User: An arginine on a helix of RL27, from Hepatospora eriocheir, meets aromatic, aliphatic and acidic side chains of an 88-residue minibinder.

The target is: MLFKQNMIVVINKGRHASRKAVILKVTEDRLLLGGISKIPTKVEDHMSAAEKRKAVKLLTFIKNMNISHVTPTRYVSELDFSKIPVDEVVNNVVSRTNAKEIMTKVFEDSFNNEKEKPVNKFLFSTLVISK

The starting binder is: SRRREIFERLERRANRGYRLMQDDGDDDLIDRLARKMERIKRRLFGAPEEEDDDALEREARRAFEEVGDIFREYFREHPEAGREYYSQ

Predicted starting complex, target first:
């Protein structure tokens, strides 16, 4: 199976192990990944104001990883990441921050409006890494 | 302007270190670098334009030291990157 843009992968090594990510760019043996580190959770009455703010946030990460550190899946995302400056992310720390902001909004919009699609049910689910 | 030239020089240095950090760098450390650069930008461009050259020189030194501290943290665990960074 060839790695391709918008394929969903599961990270199997490092601090992001068990997290899901979408391939933003493929180069040689490396993948630029846009991943989800935290899915919004239910707000409950016992929570403080700070806990409530944390619960509703969707947190993301961007990481350039070796292909050996991910497990491919059959899912391919239909999310539109075309506005992300993928060629600049590896060279410019501001471009990385901008890419992360754009990516987070795309994930948020999909989570809030299209969560019921099968690919998005997989993307926005929690996995326990067994490998 | 003098402030813009200082920030552009700092940005070039920050991006050079950032490129060295990406394959093995801690995402938290990279995020700290990004936040530091934004804070420095606000300090440089939020000050009155009549700031004297000595005050601007001190602010520039402070800014480069703050960014350097982040890179020194990374280089302690990746000395090869440090040698490459300082060889230029």
């Amino acid at each position: 199976m060839l790695f391709k843009q918008n394929m969903i992968v599961v990270i199997n090594k490092g601090r992001h192990a068990s997290r899901k990510a979408v391939i933003l760019k493929v180069t040689e043996d490396r993948l630029l990944l846009g991943g989800i580190s935290k899915i919004p959770t239910k707000v409950e009455d016992h929570m403080s104001a700070a806990e409530k703010r944390k619960a509703v946030k969707l947190l993301t990460f961007i990481k350039n990883m070796n292909i050996s550190h991910v497990t491919p899946t059959r899912y391919v995302s239909e999310l539109d990441f075309s506005k992300i400056p993928v060629d600049e992310v590896v060279n410019n720390v501001v471009s990385r921050t901008n890419a992360k902001e754009i990516m987070t909004k795309v994930f948020e919009d999909s989570f809030n409006n299209e969560k019921e699609k099968p690919v998005n049910k997989f993307l926005f689910s929690t996995l326990v890494i067994s490998k | 302007s003098r402030r813009r030239e200082i920030f552009e020089r700092l940005e070039r240095r920050a991006n050079r270190g950032y490129r060295l950090m990406q394959d093995d760098g801690d995402d938290d450390l990279i995020d700290r670098l990004a936040r530091k650069m934004e804070r420095i930008k606000r300090r440089l461009f939020g000050a009155p334009e009549e700031e004297d050259d000595d005050a601007l020189e001190r602010e520039a030194r402070r800014a480069f030291e703050e960014v350097g501290d982040i890179f020194r943290e990374y280089f302690r665990e990746h000395p090869e990157a440090g040698r490459e960074y300082y060889s230029q």

How do they fit together?

Expert: That arginine is target R96. The binder's first two helices cover it and the nearby V89 to V93 stretch, while binder aspartates face target R15, R30, K63 and K100. Every structure and binding outcome here comes from computation, not experiment.

User: What does N15M do in the binder's first helix?

Expert: Binder N15 rests against target N92 and hydrogen-bonds to the backbone of V93. The replacement is predicted to be strongly deleterious. No reliable binding mode emerges, probably because methionine cannot supply the amide's hydrogen bond.

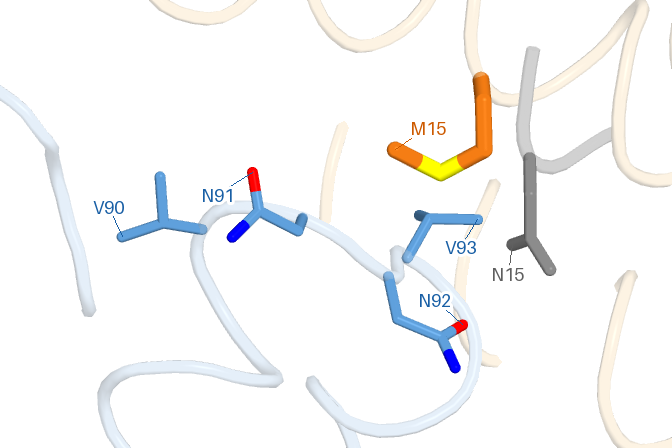
Binder N15M beside target V90 to V93, with the old side chain gray, the new one orange and target residues blue. These views use one predicted model apiece and draw its polar contacts as dashes; the text goes by what most predictions agree on, which may be fewer bonds.

User: What about I30A/E38Q in the second helix?

Expert: Binder I30 leans on target R96, and E38 has no lasting contact. This mutant comes out ahead in the prediction and becomes the best design so far. A30 still touches R96, and Q38 reaches target T97. R96 also gains a hydrogen bond with binder Y18 and packing with A34, although binder Q22 loses its bond to the target V90 backbone. Alanine may let the helix settle closer, but either replacement could be responsible.

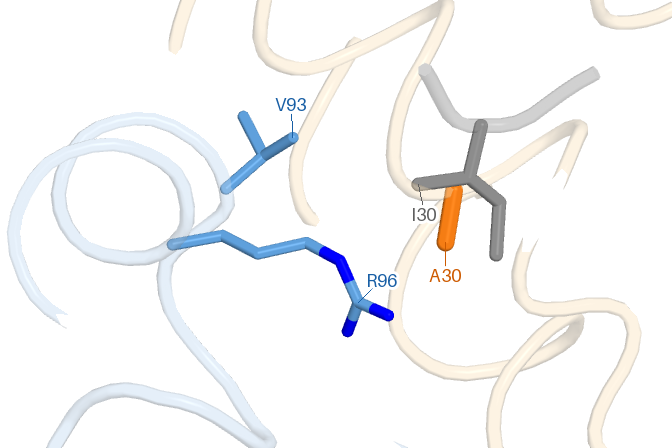
Binder I30A with target V93 and R96.

User: On that background, how does R42E fare?

Expert: Binder R42, further along the second helix, makes no consistent target contact. Reversing its charge is predicted to be neutral, and the change is not kept. Glutamate finds no partner either, which likely explains the indifference.

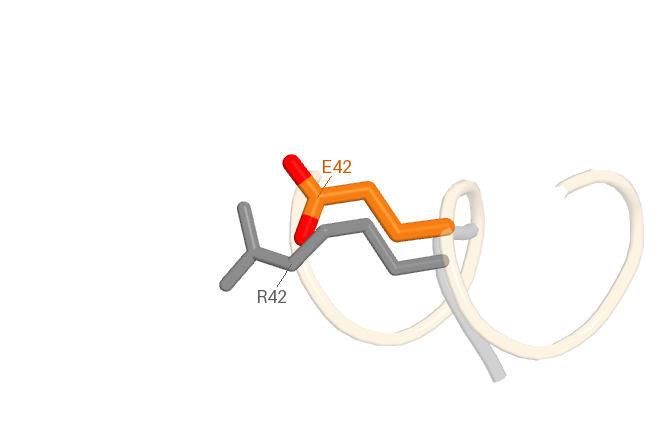
Binder R42E, with no target residue close enough to draw.

User: And A34E/I40V, in the same helix?

Expert: Binder A34 sits against target R96, while I40 has no regular target partner. The pair is predicted to destabilize the complex severely, leaving no trustworthy placement. Glutamate beside arginine looks attractive, but it may not fit where a methyl group does. An effect of I40V cannot be excluded.

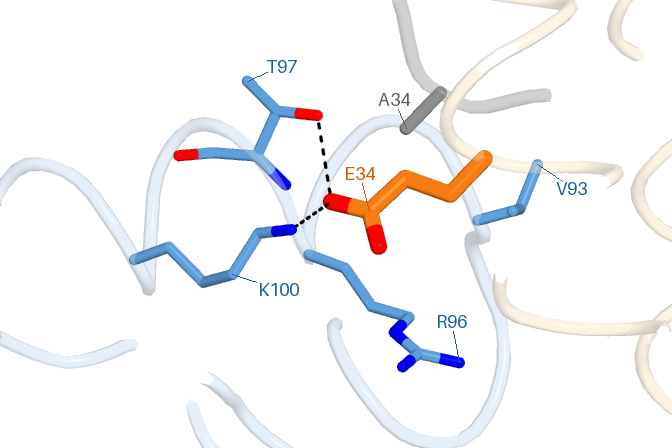
Binder A34E among target V93, R96, T97 and K100.

User: What happens with E11A/A14V in the first helix?

Expert: Binder E11 lies against target V94, and A14 grazes V93. The mutant falls far behind the best design so far in the prediction. V14 now packs against V93, but binder positions 7 and 11 lose V94, and Y18 loses its packing with target V89 and its hydrogen bond to R96. Added bulk may shift the helix, though the two replacements are not separated.

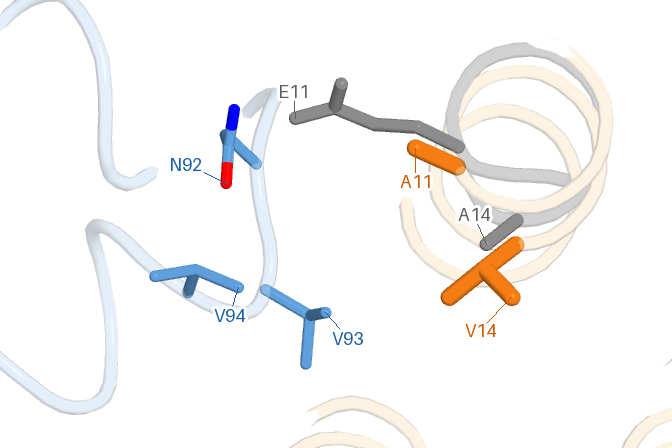
Binder E11A/A14V near target N92, V93 and V94.

User: How about Y18F/M37K?

Expert: Binder Y18, in the first helix, contacts target V89 through V93 and R96, hydrogen-bonding to R96 and the V89 backbone. M37, in the second, touches target V94. Together the replacements are predicted to be very harmful, and the binder has no convincing position. Losing the tyrosine hydroxyl, putting a charge beside valine, or both could explain it.

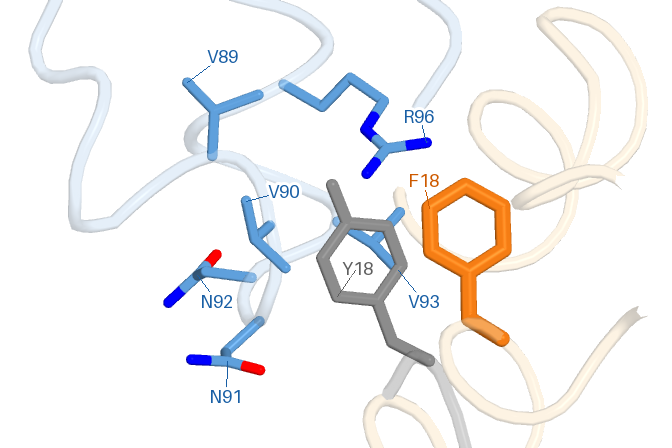
Binder Y18F with target V89 to V93 and R96.

User: What does D27L/D28E do at the start of the second helix?

Expert: Binder D27 forms salt bridges with target R15 and K63 and a hydrogen bond with H16, while D28 also pairs with R15. A strongly deleterious effect is predicted, with no dependable docking. Leucine cannot make those polar interactions, and glutamate may hold its charge at an unsuitable distance.

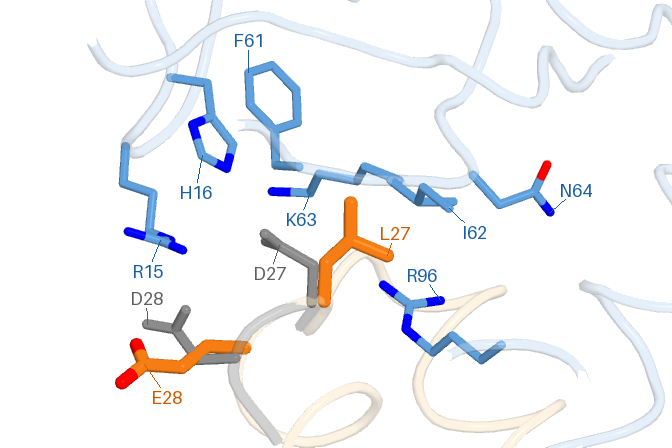
Binder D27L/D28E laid onto the earlier design's pose, near target R15, H16, K63 and R96.

User: And D27A/Q38L?

Expert: Binder D27 engages that same polar cluster, and Q38 rests on target T97. This mutant comes out far behind in the prediction. A27 only brushes target R96, L38 loses T97, and packing against target V90 and V94 thins. Both mutants lacking D27 suggest that its carboxylate matters, although neither isolates it.

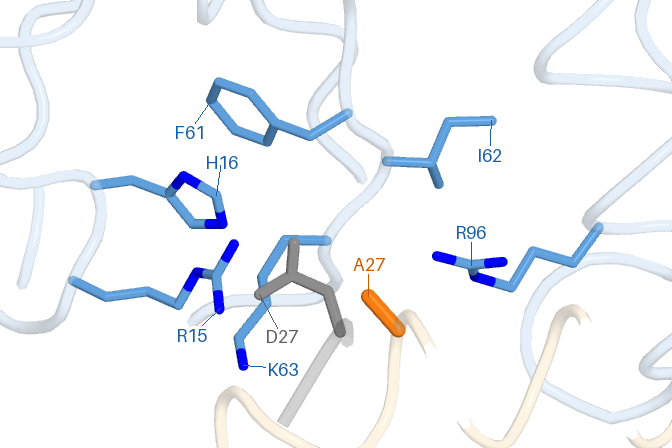
Binder D27A near target R15, H16, K63 and R96.

User: What is predicted for A30G/D31S?

Expert: In the binder's second helix, A30 touches target R96, and D31 forms salt bridges with R96 and K100. The pair is predicted to destabilize the complex greatly, and no clear arrangement remains. Serine lacks the charge and glycine tends to loosen helices, so both may contribute.

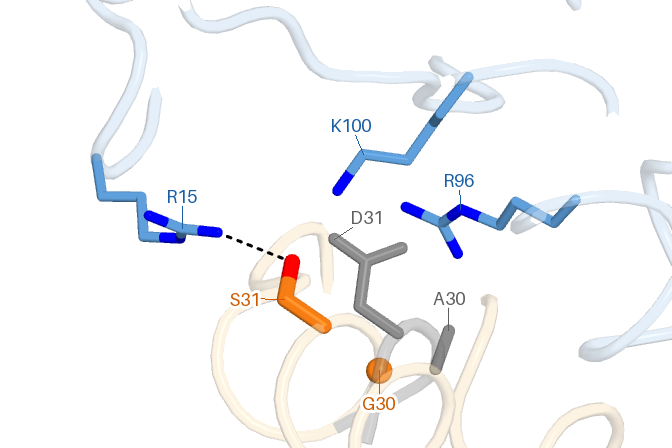
Binder A30G/D31S with target R15, R96 and K100.

User: What about F71L, in the third helix?

Expert: Binder F71 has no persistent contact with the target. The replacement is predicted to be beneficial and joins I30A/E38Q in the best design so far. L71 makes no such contact either, so the interface does not explain the gain. Altered packing within the binder is one possibility.

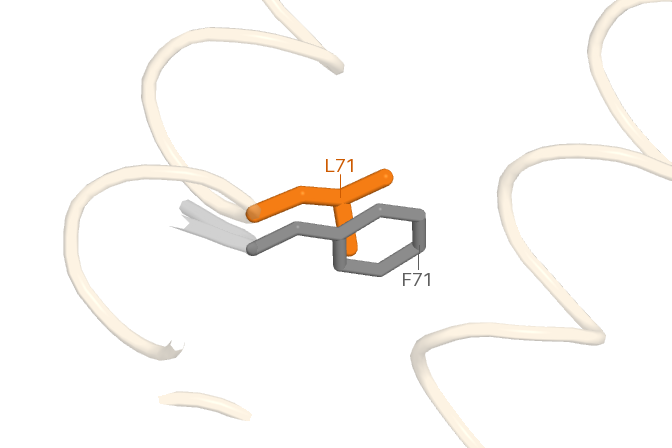
Binder F71L, with no target residue near enough to show.

User: How does R19Y fare in the first helix?

Expert: Binder R19 lies along target N91 and hydrogen-bonds to its backbone. Tyrosine here is predicted to be highly harmful. The binder cannot be placed reliably, perhaps because a rigid ring cannot reproduce arginine's flexible reach to that backbone.

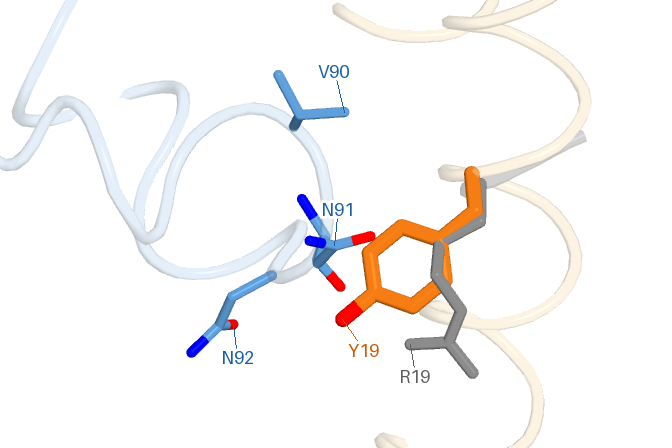
Binder R19Y laid onto the earlier design's pose, beside target V90, N91 and N92.

User: And M37W/Q38R?

Expert: Binder M37 now covers target V93 and V94, with Q38 against T97. The prediction puts this mutant far behind, without a credible binding mode. Both side chains grow, so crowding against the target helix is plausible, but neither can be blamed alone.

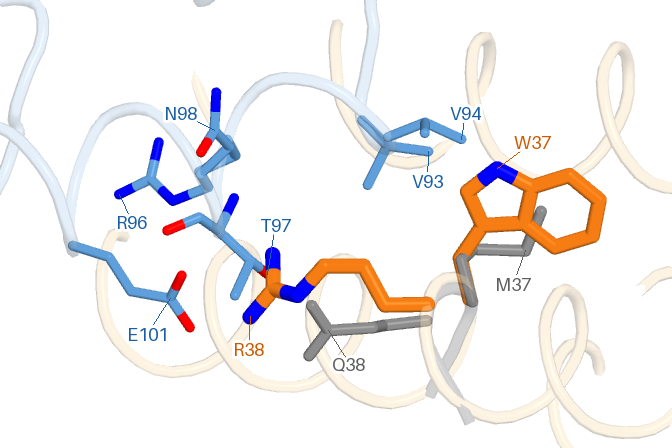
Binder M37W/Q38R laid onto the earlier design's pose, facing target V93, V94, T97 and their neighbors.

User: What does A30G do by itself?

Expert: Binder A30 sets its methyl group against target R96. Removing it is predicted to be sharply deleterious. G30 merely skims target V93, and binder Y18, R19 and Q22 lose interactions with target V89, N91 and V90, respectively. Since isoleucine and alanine both support a modelled complex, this position seems to need some side chain, for packing or helix stability.

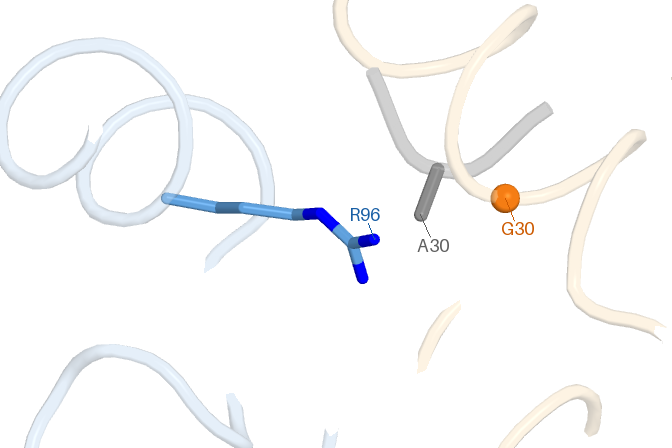
Binder A30G beside target R96.

User: What about D28S?

Expert: Binder D28 forms a salt bridge with target R15. Serine is predicted to destabilize the complex markedly. It holds no contact, binder D31 loses target K100, and Q22 and A30 lose their packing, although binder D23 gains a bridge to target K63. The D28 charge pair probably helps position the wider interface.

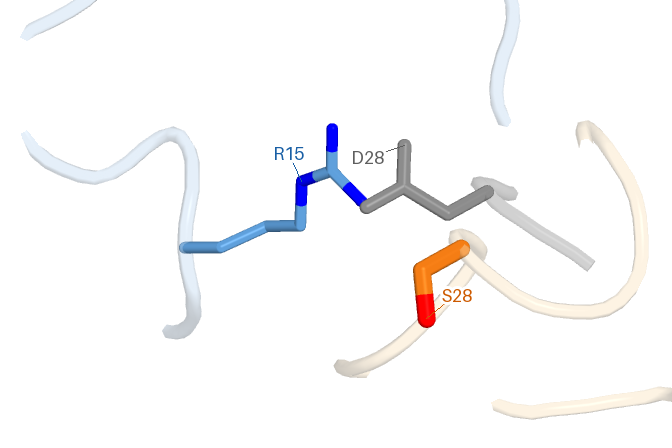
Binder D28S beside target R15.

User: And D28W/L33R?

Expert: Binder D28 pairs with target R15, while L33, also in the second helix, nestles against target V93. This combination is predicted to be very harmful and yields no settled complex. Losing the acid may suffice, given D28S, and arginine is probably a poor partner for valine.

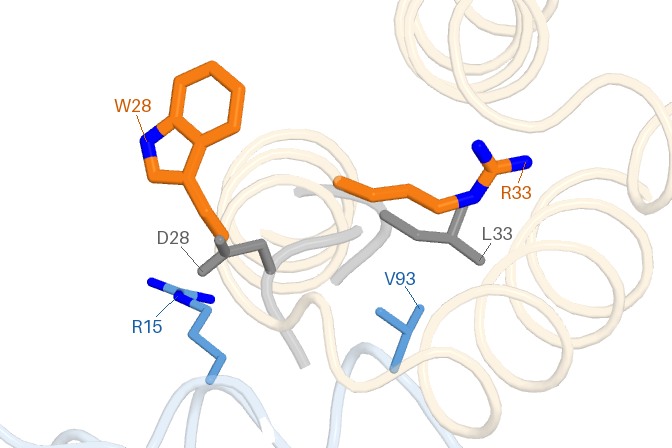
Binder D28W/L33R with target R15 and V93.

User: What happens with R35L/F45L in the second helix?

Expert: Binder R35 only just reaches target T97, and F45 has no stable target contact. The mutant is predicted to be helpful, and both replacements are kept. L35 packs against T97, while L45 stays off the interface. Binder D24 gains contact with target M65 and N66, and F7 loses target V94. Leucine may suit threonine's methyl group, though F45L could also contribute.

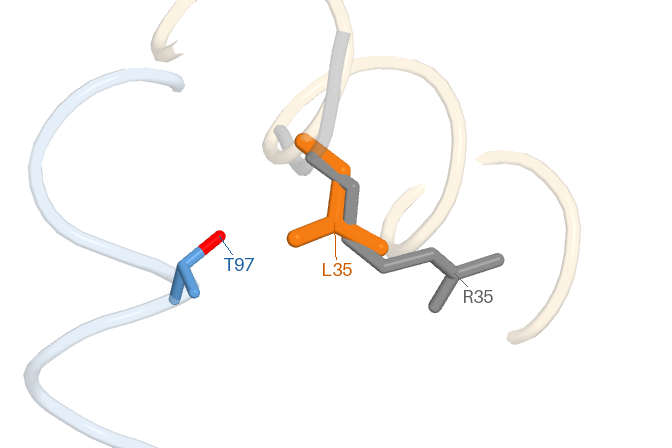
Binder R35L beside target T97.

User: Which design is best overall?

Expert: The one carrying I30A/R35L/E38Q/F45L/F71L comes out far ahead of the start in the prediction, with a confidently modelled interface.

Its sequence is: SRRREIFERLERRANRGYRLMQDDGDDDLADRLALKMQRIKRRLLGAPEEEDDDALEREARRAFEEVGDILREYFREHPEAGREYYSQ

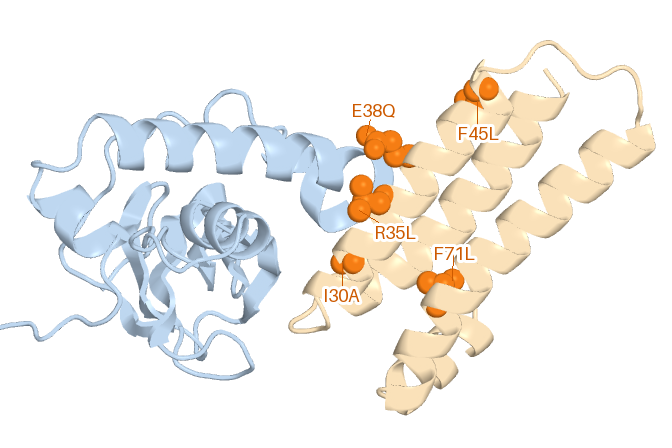
The whole final complex, with the target pale blue, the binder pale orange and side chains that differ from the start as orange spheres.

User: What does this target want from a binder?

Expert: The predictions favor aspartates facing its basic residues: binder D27 and D28 at target R15, with D27 also reaching H16 and K63, D31 at target R96 and K100, and D23 at target R30. They favor hydrogen-bond donors for its exposed backbone, with binder N15, Y18 and R19 meeting target V93, V89 and N91. Along the target helix, they favor small alanines at binder positions 30 and 34 against R96, and nonpolar L33, M37 and L35 over target V93, V94 and T97.

They disfavor glycine at binder position 30, removing the acid at 28, and swapping the donors at 15 and 19 for methionine and tyrosine. Less certainly, because the evidence comes from paired replacements, they also disfavor losing D27, D31 or the Y18 hydroxyl, and adding bulk or charge at binder positions 14, 33, 34 and 37.